A nanobody against a four helix bundle protein from Ignavibacteriota

The target, a four helix bundle protein from Ignavibacteriota, or possibly one domain of it: MPLIKSFEELDIWKRGRLLCTTVYRASRRDLFVRDFALRDQLRRAVLSVPLNIAEGFGRRSKREFRRFLLIAHGSLAEVQTCLYIALDLQHFEQEEFKMLYDESEELSRMISGLVSRLEA

The starting nanobody, numbered sequentially along its chain: QVQLVESGGGLVQAGGSLRLSCAASESINNFYYMGWFRQAPGPEREFVATISIIGGRTYYRNSVKGRFTISRDNAKNTVYLQMNNMKPEDTAVYYCAATRLGSTLVSGEGAYWGQGTQVTVSS

Backbone model:
Amino acid sequence: MPLIKSFEELDIWKRGRLLCTTVYRASRRDLFVRDFALRDQLRRAVLSVPLNIAEGFGRRSKREFRRFLLIAHGSLAEVQTCLYIALDLQHFEQEEFKMLYDESEELSRMISGLVSRLEA
Amino acid sequence: QVQLVESGGGLVQAGGSLRLSCAASESINNFYYMGWFRQAPGPEREFVATISIIGGRTYYRNSVKGRFTISRDNAKNTVYLQMNNMKPEDTAVYYCAATRLGSTLVSGEGAYWGQGTQVTVSS
């Protein structure tokens, strides 16, 4: 594994940052922005992803990094659930939901892959 | 300055095919999504197709699924739209779009746009 000096160099962090900005922008729509409970829950869940990746990286141990990655992984499931609810409430069109869901799922797989490498 | 240049537009008979190209002035690996919109006489540009540059996933407006295919050639910094079994309803100006930031192309927010190329489908 090449030397990684900062969390900004992690692909999972970069992808988490992009997912956050994408979700924040998508949740600014007129009706969605007024659905305070769902909007805030979705935004909190998606923001938790890059935050936990960065915090886990800042720990001194492989075990702690792995622990925070698992927290980030769980937050992605919460994001996906909120995306389904937003779709059901017609805050998203089907193709936009699919794009957001696919990005979250790919990030989830990348995190799981790293977790597995840290177990070894 | 990001520049997107469309080509391949023209006149085609119903049932025919056209292939649009969109050449970017920089590596397409610098973008998050690239895709195509179209605007017929009427109120709005409509989403046609997009490709996620990182993962290569493709997304299509329902009315073009099975007829249109978006693809890319990273070496040529070019995205293509292969349009088959064309219908008069496909007549529009087609625009290439790209986004660098976390934004879906469905909304168009933060997108770079080409100048457009006319596609006309005669009956």

Every structure and binding effect here is a model prediction, and experiments might show something different.

We begin with three mutations in the binder: S to E at position 52, S to R at 103 and T to I at 104. This mutant is predicted to be a much weaker binder than the starting sequence, our working design. Both serines only graze the target, but T104, in CDR3, hydrogen-bonds to the target's E96 and packs against its E96, M99 and L100. Isoleucine cannot make that side-chain bond, and E52 may bring negative charge near the target's E103. The mutant has no reliable docked position, so these explanations are inferences.

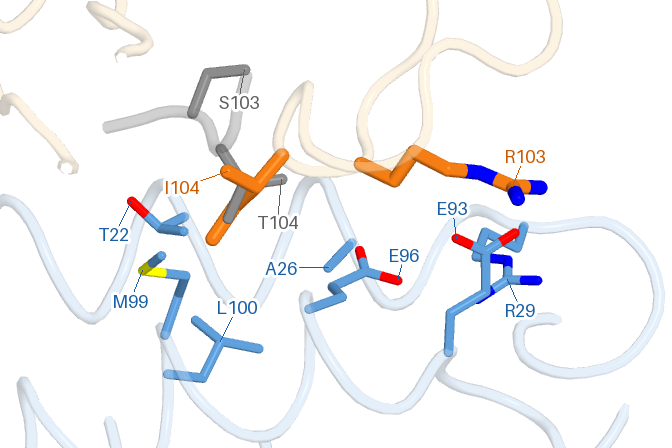
T to I at 104 and S to R at 103 near target T22, E96, M99 and L100, with old side chains gray, new ones orange and target residues blue. The close-ups each come from a single predicted structure, whose polar contacts are dashed; the text goes by what most predictions agree on, which may be fewer bonds.

Next come Y to F at position 59, L to M at 101 and E to D at 109. Predicted binding is far down against the working design. The binder's Y59, in CDR2, rests on the target's K98, M99 and D102 and hydrogen-bonds to D102. Phenylalanine keeps the ring but lacks the hydroxyl. Aspartate also shortens the side chain that lies against the target's R25. Either could matter, and the model finds no convincing complex.

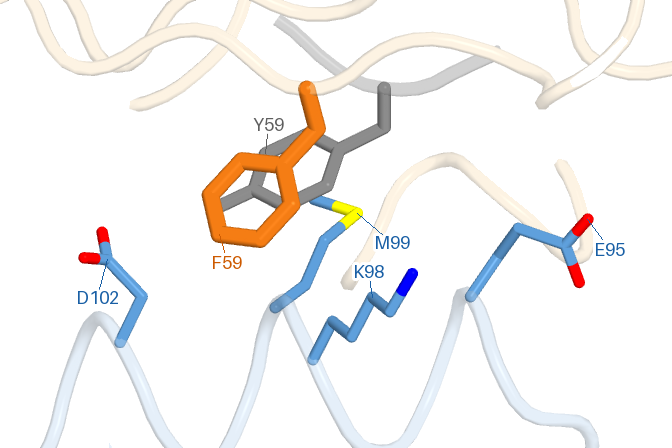
Y to F at 59, with target E95, K98, M99 and D102.

Now take Y to H at position 33 and Y to H at 59. The computed result is likely a far poorer binder than the working design. These tyrosines both pack on the target's M99, and they hydrogen-bond to its E103 and D102 respectively. Histidine can donate a hydrogen bond too, but its shorter reach may not serve, and the docking becomes uncertain.

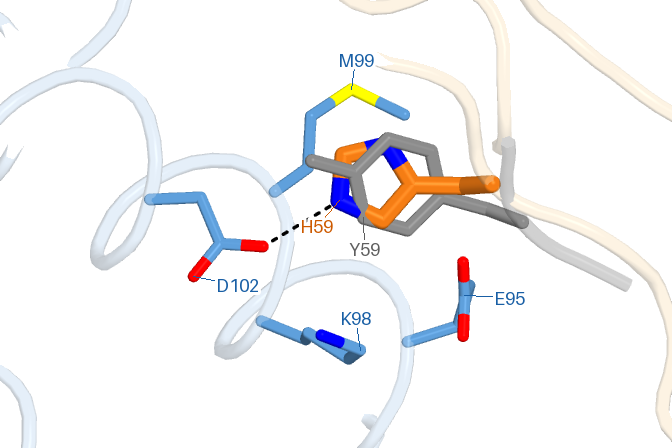
Y to H at 59, beside target E95, K98, M99 and D102.

With T to A at position 50, Y to F at 59 and L to G at 105, the mutant performs far worse than the working design in the prediction. The binder's T50 and L105 only brush the target's M99, yet trimming both may loosen the surface around it. The hydroxyl at 59 is gone again as well, and no dependable arrangement emerges.

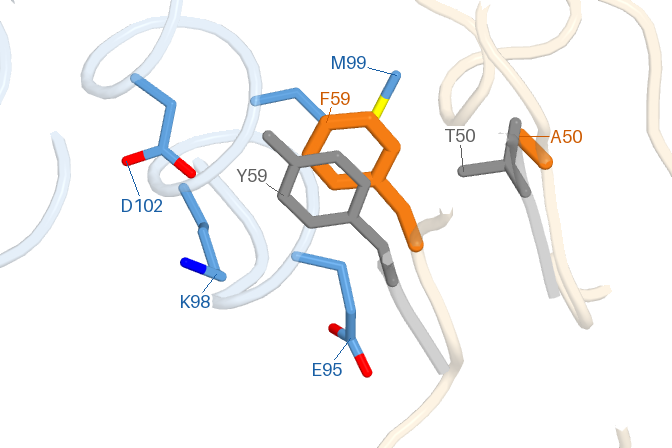
Y to F at 59 and T to A at 50, with target E95, K98, M99 and D102.

A look at R to N at position 57, S to H at 103 and L to F at 105: together they seem to hurt predicted binding badly. The binder's R57 lies against the target's D102, and asparagine gives up both length and a complementary charge. The other mutations put rings where contact was marginal. Without a trustworthy complex, we cannot separate lost attraction from crowding.

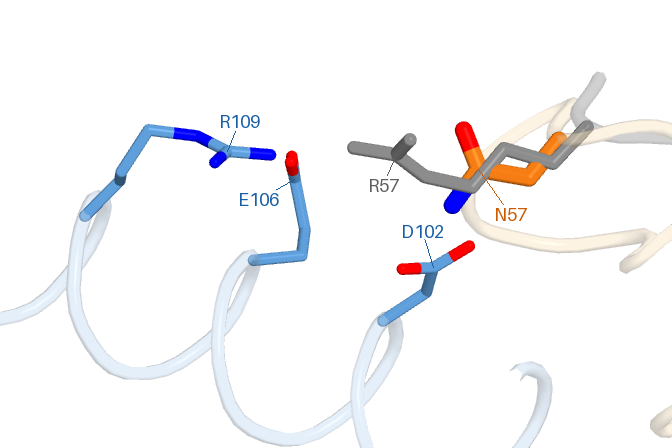
R to N at 57, with target D102, E106 and R109.

For Y to W at position 32, S to A at 52 and Y to S at 59, computed affinity falls far below that of the working design. The binder's Y32, in CDR1, packs against the target's E103, where tryptophan would need more room. Serine at 59 keeps a hydroxyl but loses the ring that covers the target's K98 and M99. The model cannot place this mutant securely.

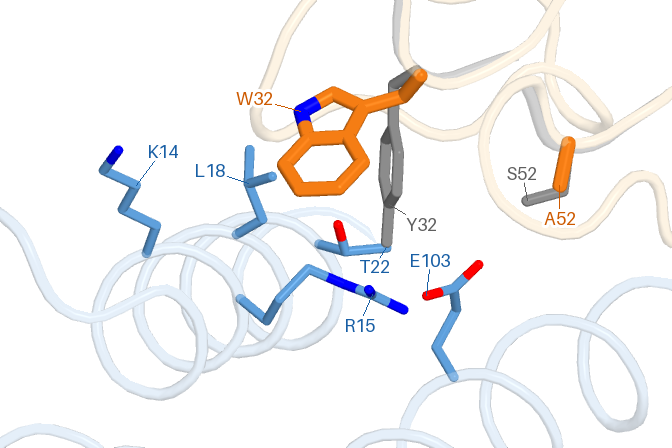
Y to W at 32 and S to A at 52, laid onto the earlier design's pose, with target R15, L18, T22 and E103.

Pairing I to T at position 54 with Y to F at 59 gives a much weaker predicted binder, with no settled placement. The binder's I54 packs on the target's R15, and threonine offers less nonpolar surface to it. Phenylalanine at 59 has now fared badly with different partners, which casts suspicion on the missing hydroxyl without isolating it.

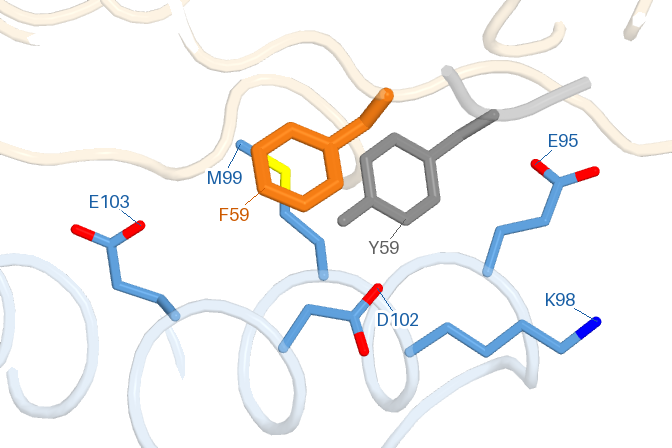
Y to F at 59, among target E95, K98, M99, D102 and E103.

Then we have I to D at position 54, L to F at 101 and T to S at 104. Modelled binding is sharply down, and the docking is unresolved. Aspartate might in principle pair with the target's R15, but it sacrifices isoleucine's packing. Serine keeps the hydroxyl of the binder's T104 and drops its methyl group, which plausibly helps it sit against the target's M99 and L100.

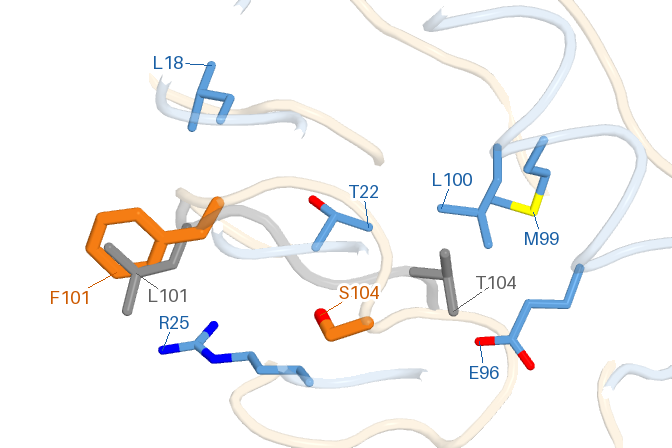
T to S at 104 and L to F at 101, laid onto the earlier design's pose, with target L18, R25, E96, M99 and L100.

Consider Y to K at position 33, I to D at 54 and G to E at 102. By prediction, this is likely a far poorer binder than the working design. The binder's G102 hydrogen-bonds through its backbone to the target's T22 and R25, and such a close approach may leave no room for a side chain. The new charges could all find opposite charges nearby on the target, yet no credible complex forms.

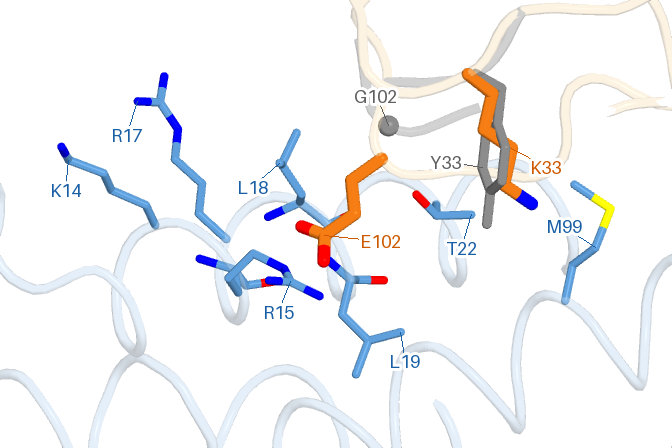
G to E at 102 and Y to K at 33, laid onto the earlier design's pose, with target R15, L18, T22 and M99.

The mutant with Y to N at position 33 and Y to V at 59 is predicted to perform worse than the working design. Both rings over the target's M99 disappear, and valine cannot hydrogen-bond to its D102. The drop is plain, though smaller than the earlier ones. With the docking again uncertain, the contacts do not tell us why.

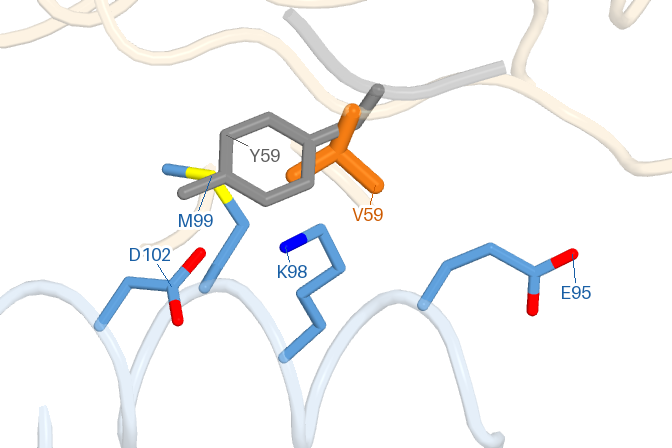
Y to V at 59, with target E95, K98, M99 and D102.

On to S to K at position 52 and Y to I at 59, which appear to hurt computed binding severely. Lysine might complement the target's E103, but it is much longer than the serine it replaces. Isoleucine is hydrophobic, yet lacks tyrosine's flat face and its hydroxyl for the target's D102. No well-defined complex is found.

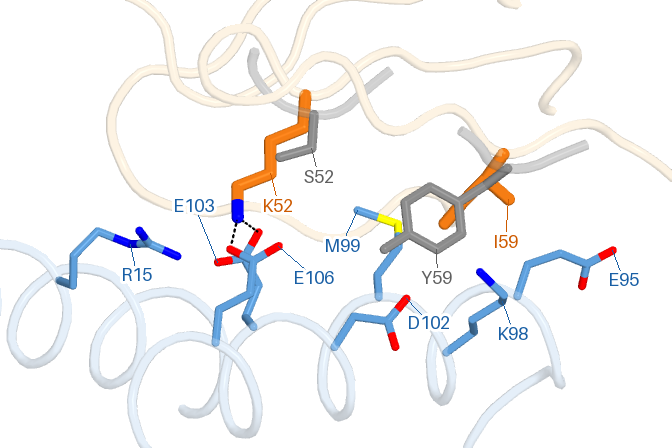
Y to I at 59 and S to K at 52, with target K98, M99, D102 and E103.

With N to S at position 29, R to P at 100 and L to G at 101, predicted affinity improves greatly over the working design. The mutated residues themselves do little touching: position 29 has no consistent contact before or after, and P100 and G101 just graze the target's L18, as L101 did.

The gains lie elsewhere. The binder's Y32 hydrogen-bonds to the target's E106, the backbone of its S103 bonds to the target's T22, and its E109 forms a salt bridge with the target's R28, although its Y59 stops packing on the target's D102. Proline restricts a backbone and glycine permits unusual turns, so CDR3 may be settling into a better shape. Removing an arginine may also help near this basic patch. We cannot divide the credit, and all three mutations pass into the new working design.

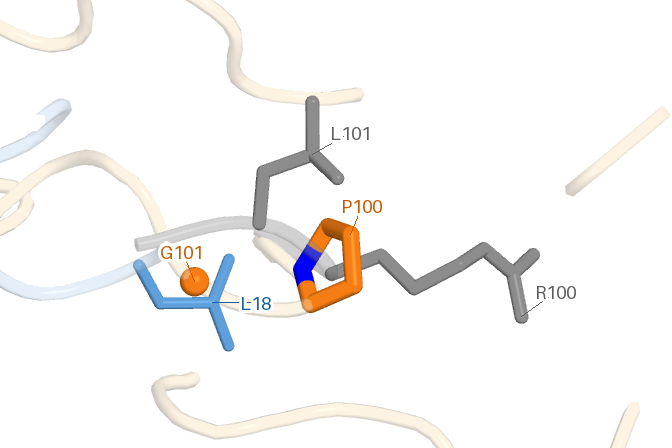
L to G at 101 and R to P at 100 near target L18, with the old binder laid onto the mutant's pose.

On that background, T to S at position 104 and V to T at 106 make a much weaker predicted binder, which the model cannot dock with any certainty. The binder's T104 and V106 both pack against the target's E96 and M99. One mutation removes a methyl group and the other swaps a methyl for a hydroxyl, suggesting that this patch needs close nonpolar contact.

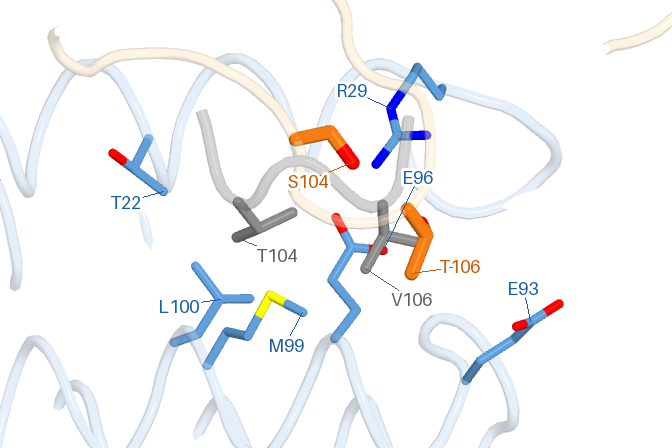
T to S at 104 and V to T at 106, laid onto the earlier design's pose, with target E96, M99 and L100.

Now come Y to L at position 33, S to Y at 103 and T to I at 104. Computed binding is far down, and here we can inspect the new contacts. L33 loses the hydrogen bond to the target's E103 and only skims its M99. Y103 packs on the target's R25 but loses the backbone bond to T22. I104 packs on the target's T22, E96 and L100, giving up M99 and the hydrogen bond to E96.

Elsewhere, the binder's Y32 trades its bond to the target's E106 for packing on L18, and backbone bonds from the binder's Y60 to the target's E95 and from its G102 to T22 vanish. The added packing apparently cannot make up for what is lost.

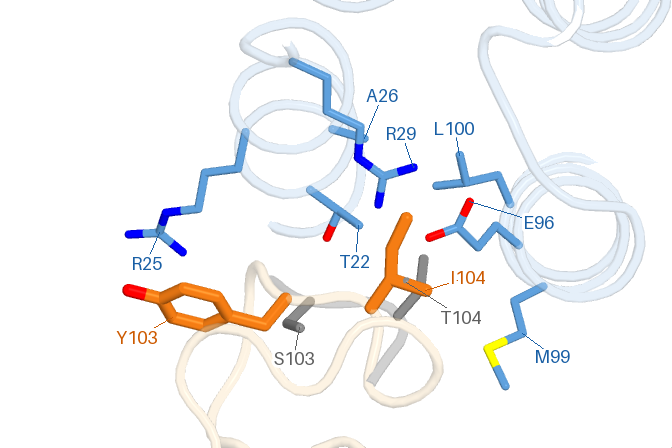
T to I at 104 and S to Y at 103, with target T22, R25, E96, M99 and L100.

Take Y to R at position 33 and G to E at 101. The prediction is that this is likely a better binder than the working design. Where G101 only brushed the target's L18, E101 packs against its R25 and forms a salt bridge with it. R33 gives up the hydrogen bond to the target's E103 and makes only glancing contact with its T22 and M99.

The binder's Y32 again exchanges the target's E106 for L18, its T50 no longer packs on M99, and its G102 loses the bond to T22. These losses are evidently tolerable here. The salt bridge is the most plausible source of the gain, though it is not tested alone. Both mutations join the working design.

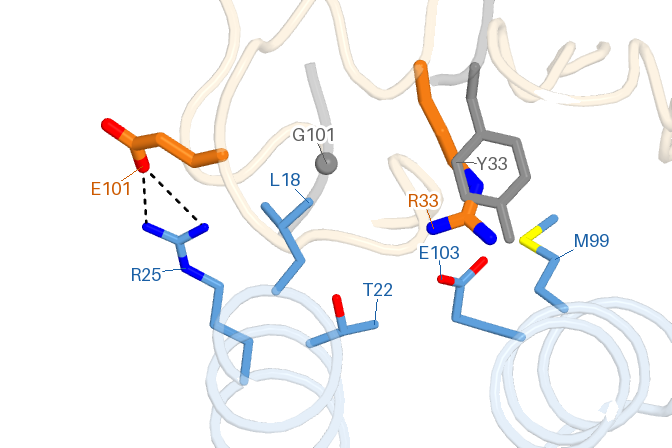
Y to R at 33 and G to E at 101, with target L18, T22, R25, M99 and E103.

With E to F at position 101, T to S at 104 and V to T at 106, the mutant is modelled to perform far worse than this working design and has no clear docked position. Phenylalanine cannot keep the salt bridge to the target's R25. But the other two mutations already fared badly as a pair, so we cannot assign the drop to position 101.

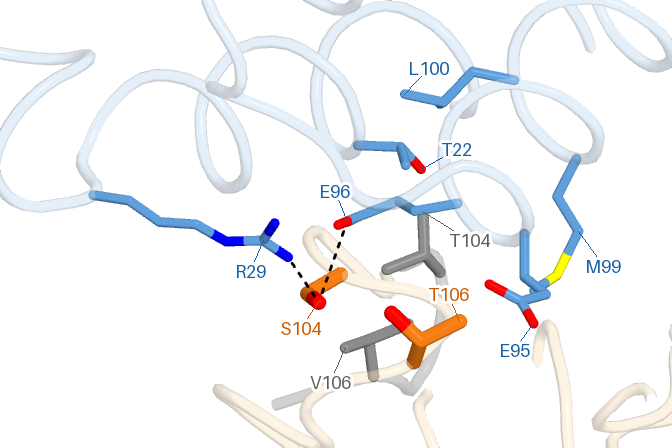
T to S at 104 and V to T at 106, with target R29, E96, M99 and L100.

Turning to Y to I at position 32, G to N at 102 and V to W at 106, we find they seem to hurt predicted binding greatly. Isoleucine removes the ring lying against the target's L18 and E103. Asparagine adds a side chain where the backbone bonds to the target's R25, and tryptophan may be too large for valine's place against its E96 and M99. The complex is too uncertain to tell these apart.

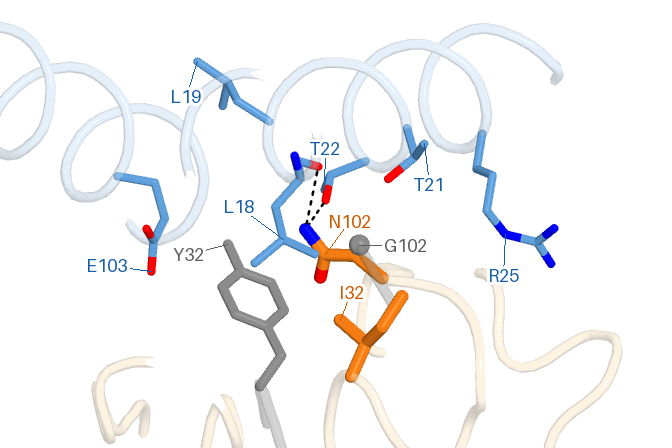
G to N at 102 and Y to I at 32, with target L18, T22, R25 and E103.

The best design overall carries S29, R33, P100 and E101, has a confidently modelled interface, and is predicted to bind far better than the start: QVQLVESGGGLVQAGGSLRLSCAASESISNFYRMGWFRQAPGPEREFVATISIIGGRTYYRNSVKGRFTISRDNAKNTVYLQMNNMKPEDTAVYYCAATPEGSTLVSGEGAYWGQGTQVTVSS

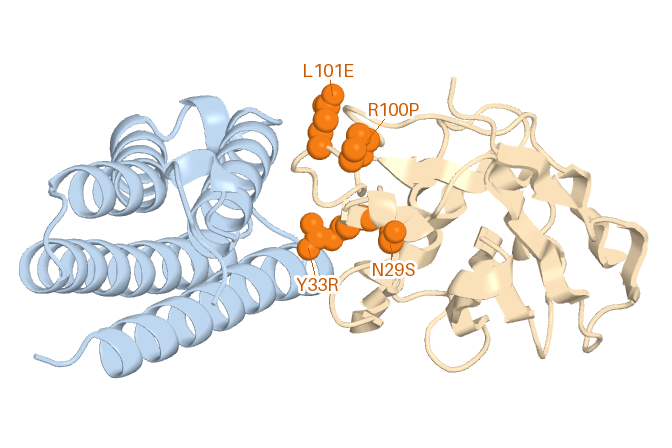
The whole final complex, with the target pale blue, the binder pale orange and side chains that differ from the start as orange spheres.

So what does this target want? The predictions favor a binder that covers the nonpolar patch at the target's M99 and L100 and complements the charges around it. On the binder, that means compact, branched side chains at T104 and V106, with the threonine hydroxyl bonding to the target's E96. It also means tyrosine at 59, its ring on the target's E95, K98 and M99 and its hydroxyl available to D102. The binder's F47 adds packing on M99, its Y32 on L18 and E103, and its I54 on R15.

For charge, the predictions favor glutamates at binder positions 101 and 109, facing the target's R25 and R28, and basic R57 and K65, facing its D102 and E95. They favor proline at 100 and small residues at 102 and 103, whose backbones bond to the target's R25 and T22. The binder's S107 and the backbone of its Y60 add hydrogen bonds to the target's R29 and E95, while position 33 can do without its tyrosine.

They disfavor replacing Y59, enlarging G102 or S103, and altering T104 or V106, even conservatively. Since every mutant changes several residues at once, each of these preferences remains an inference from combinations.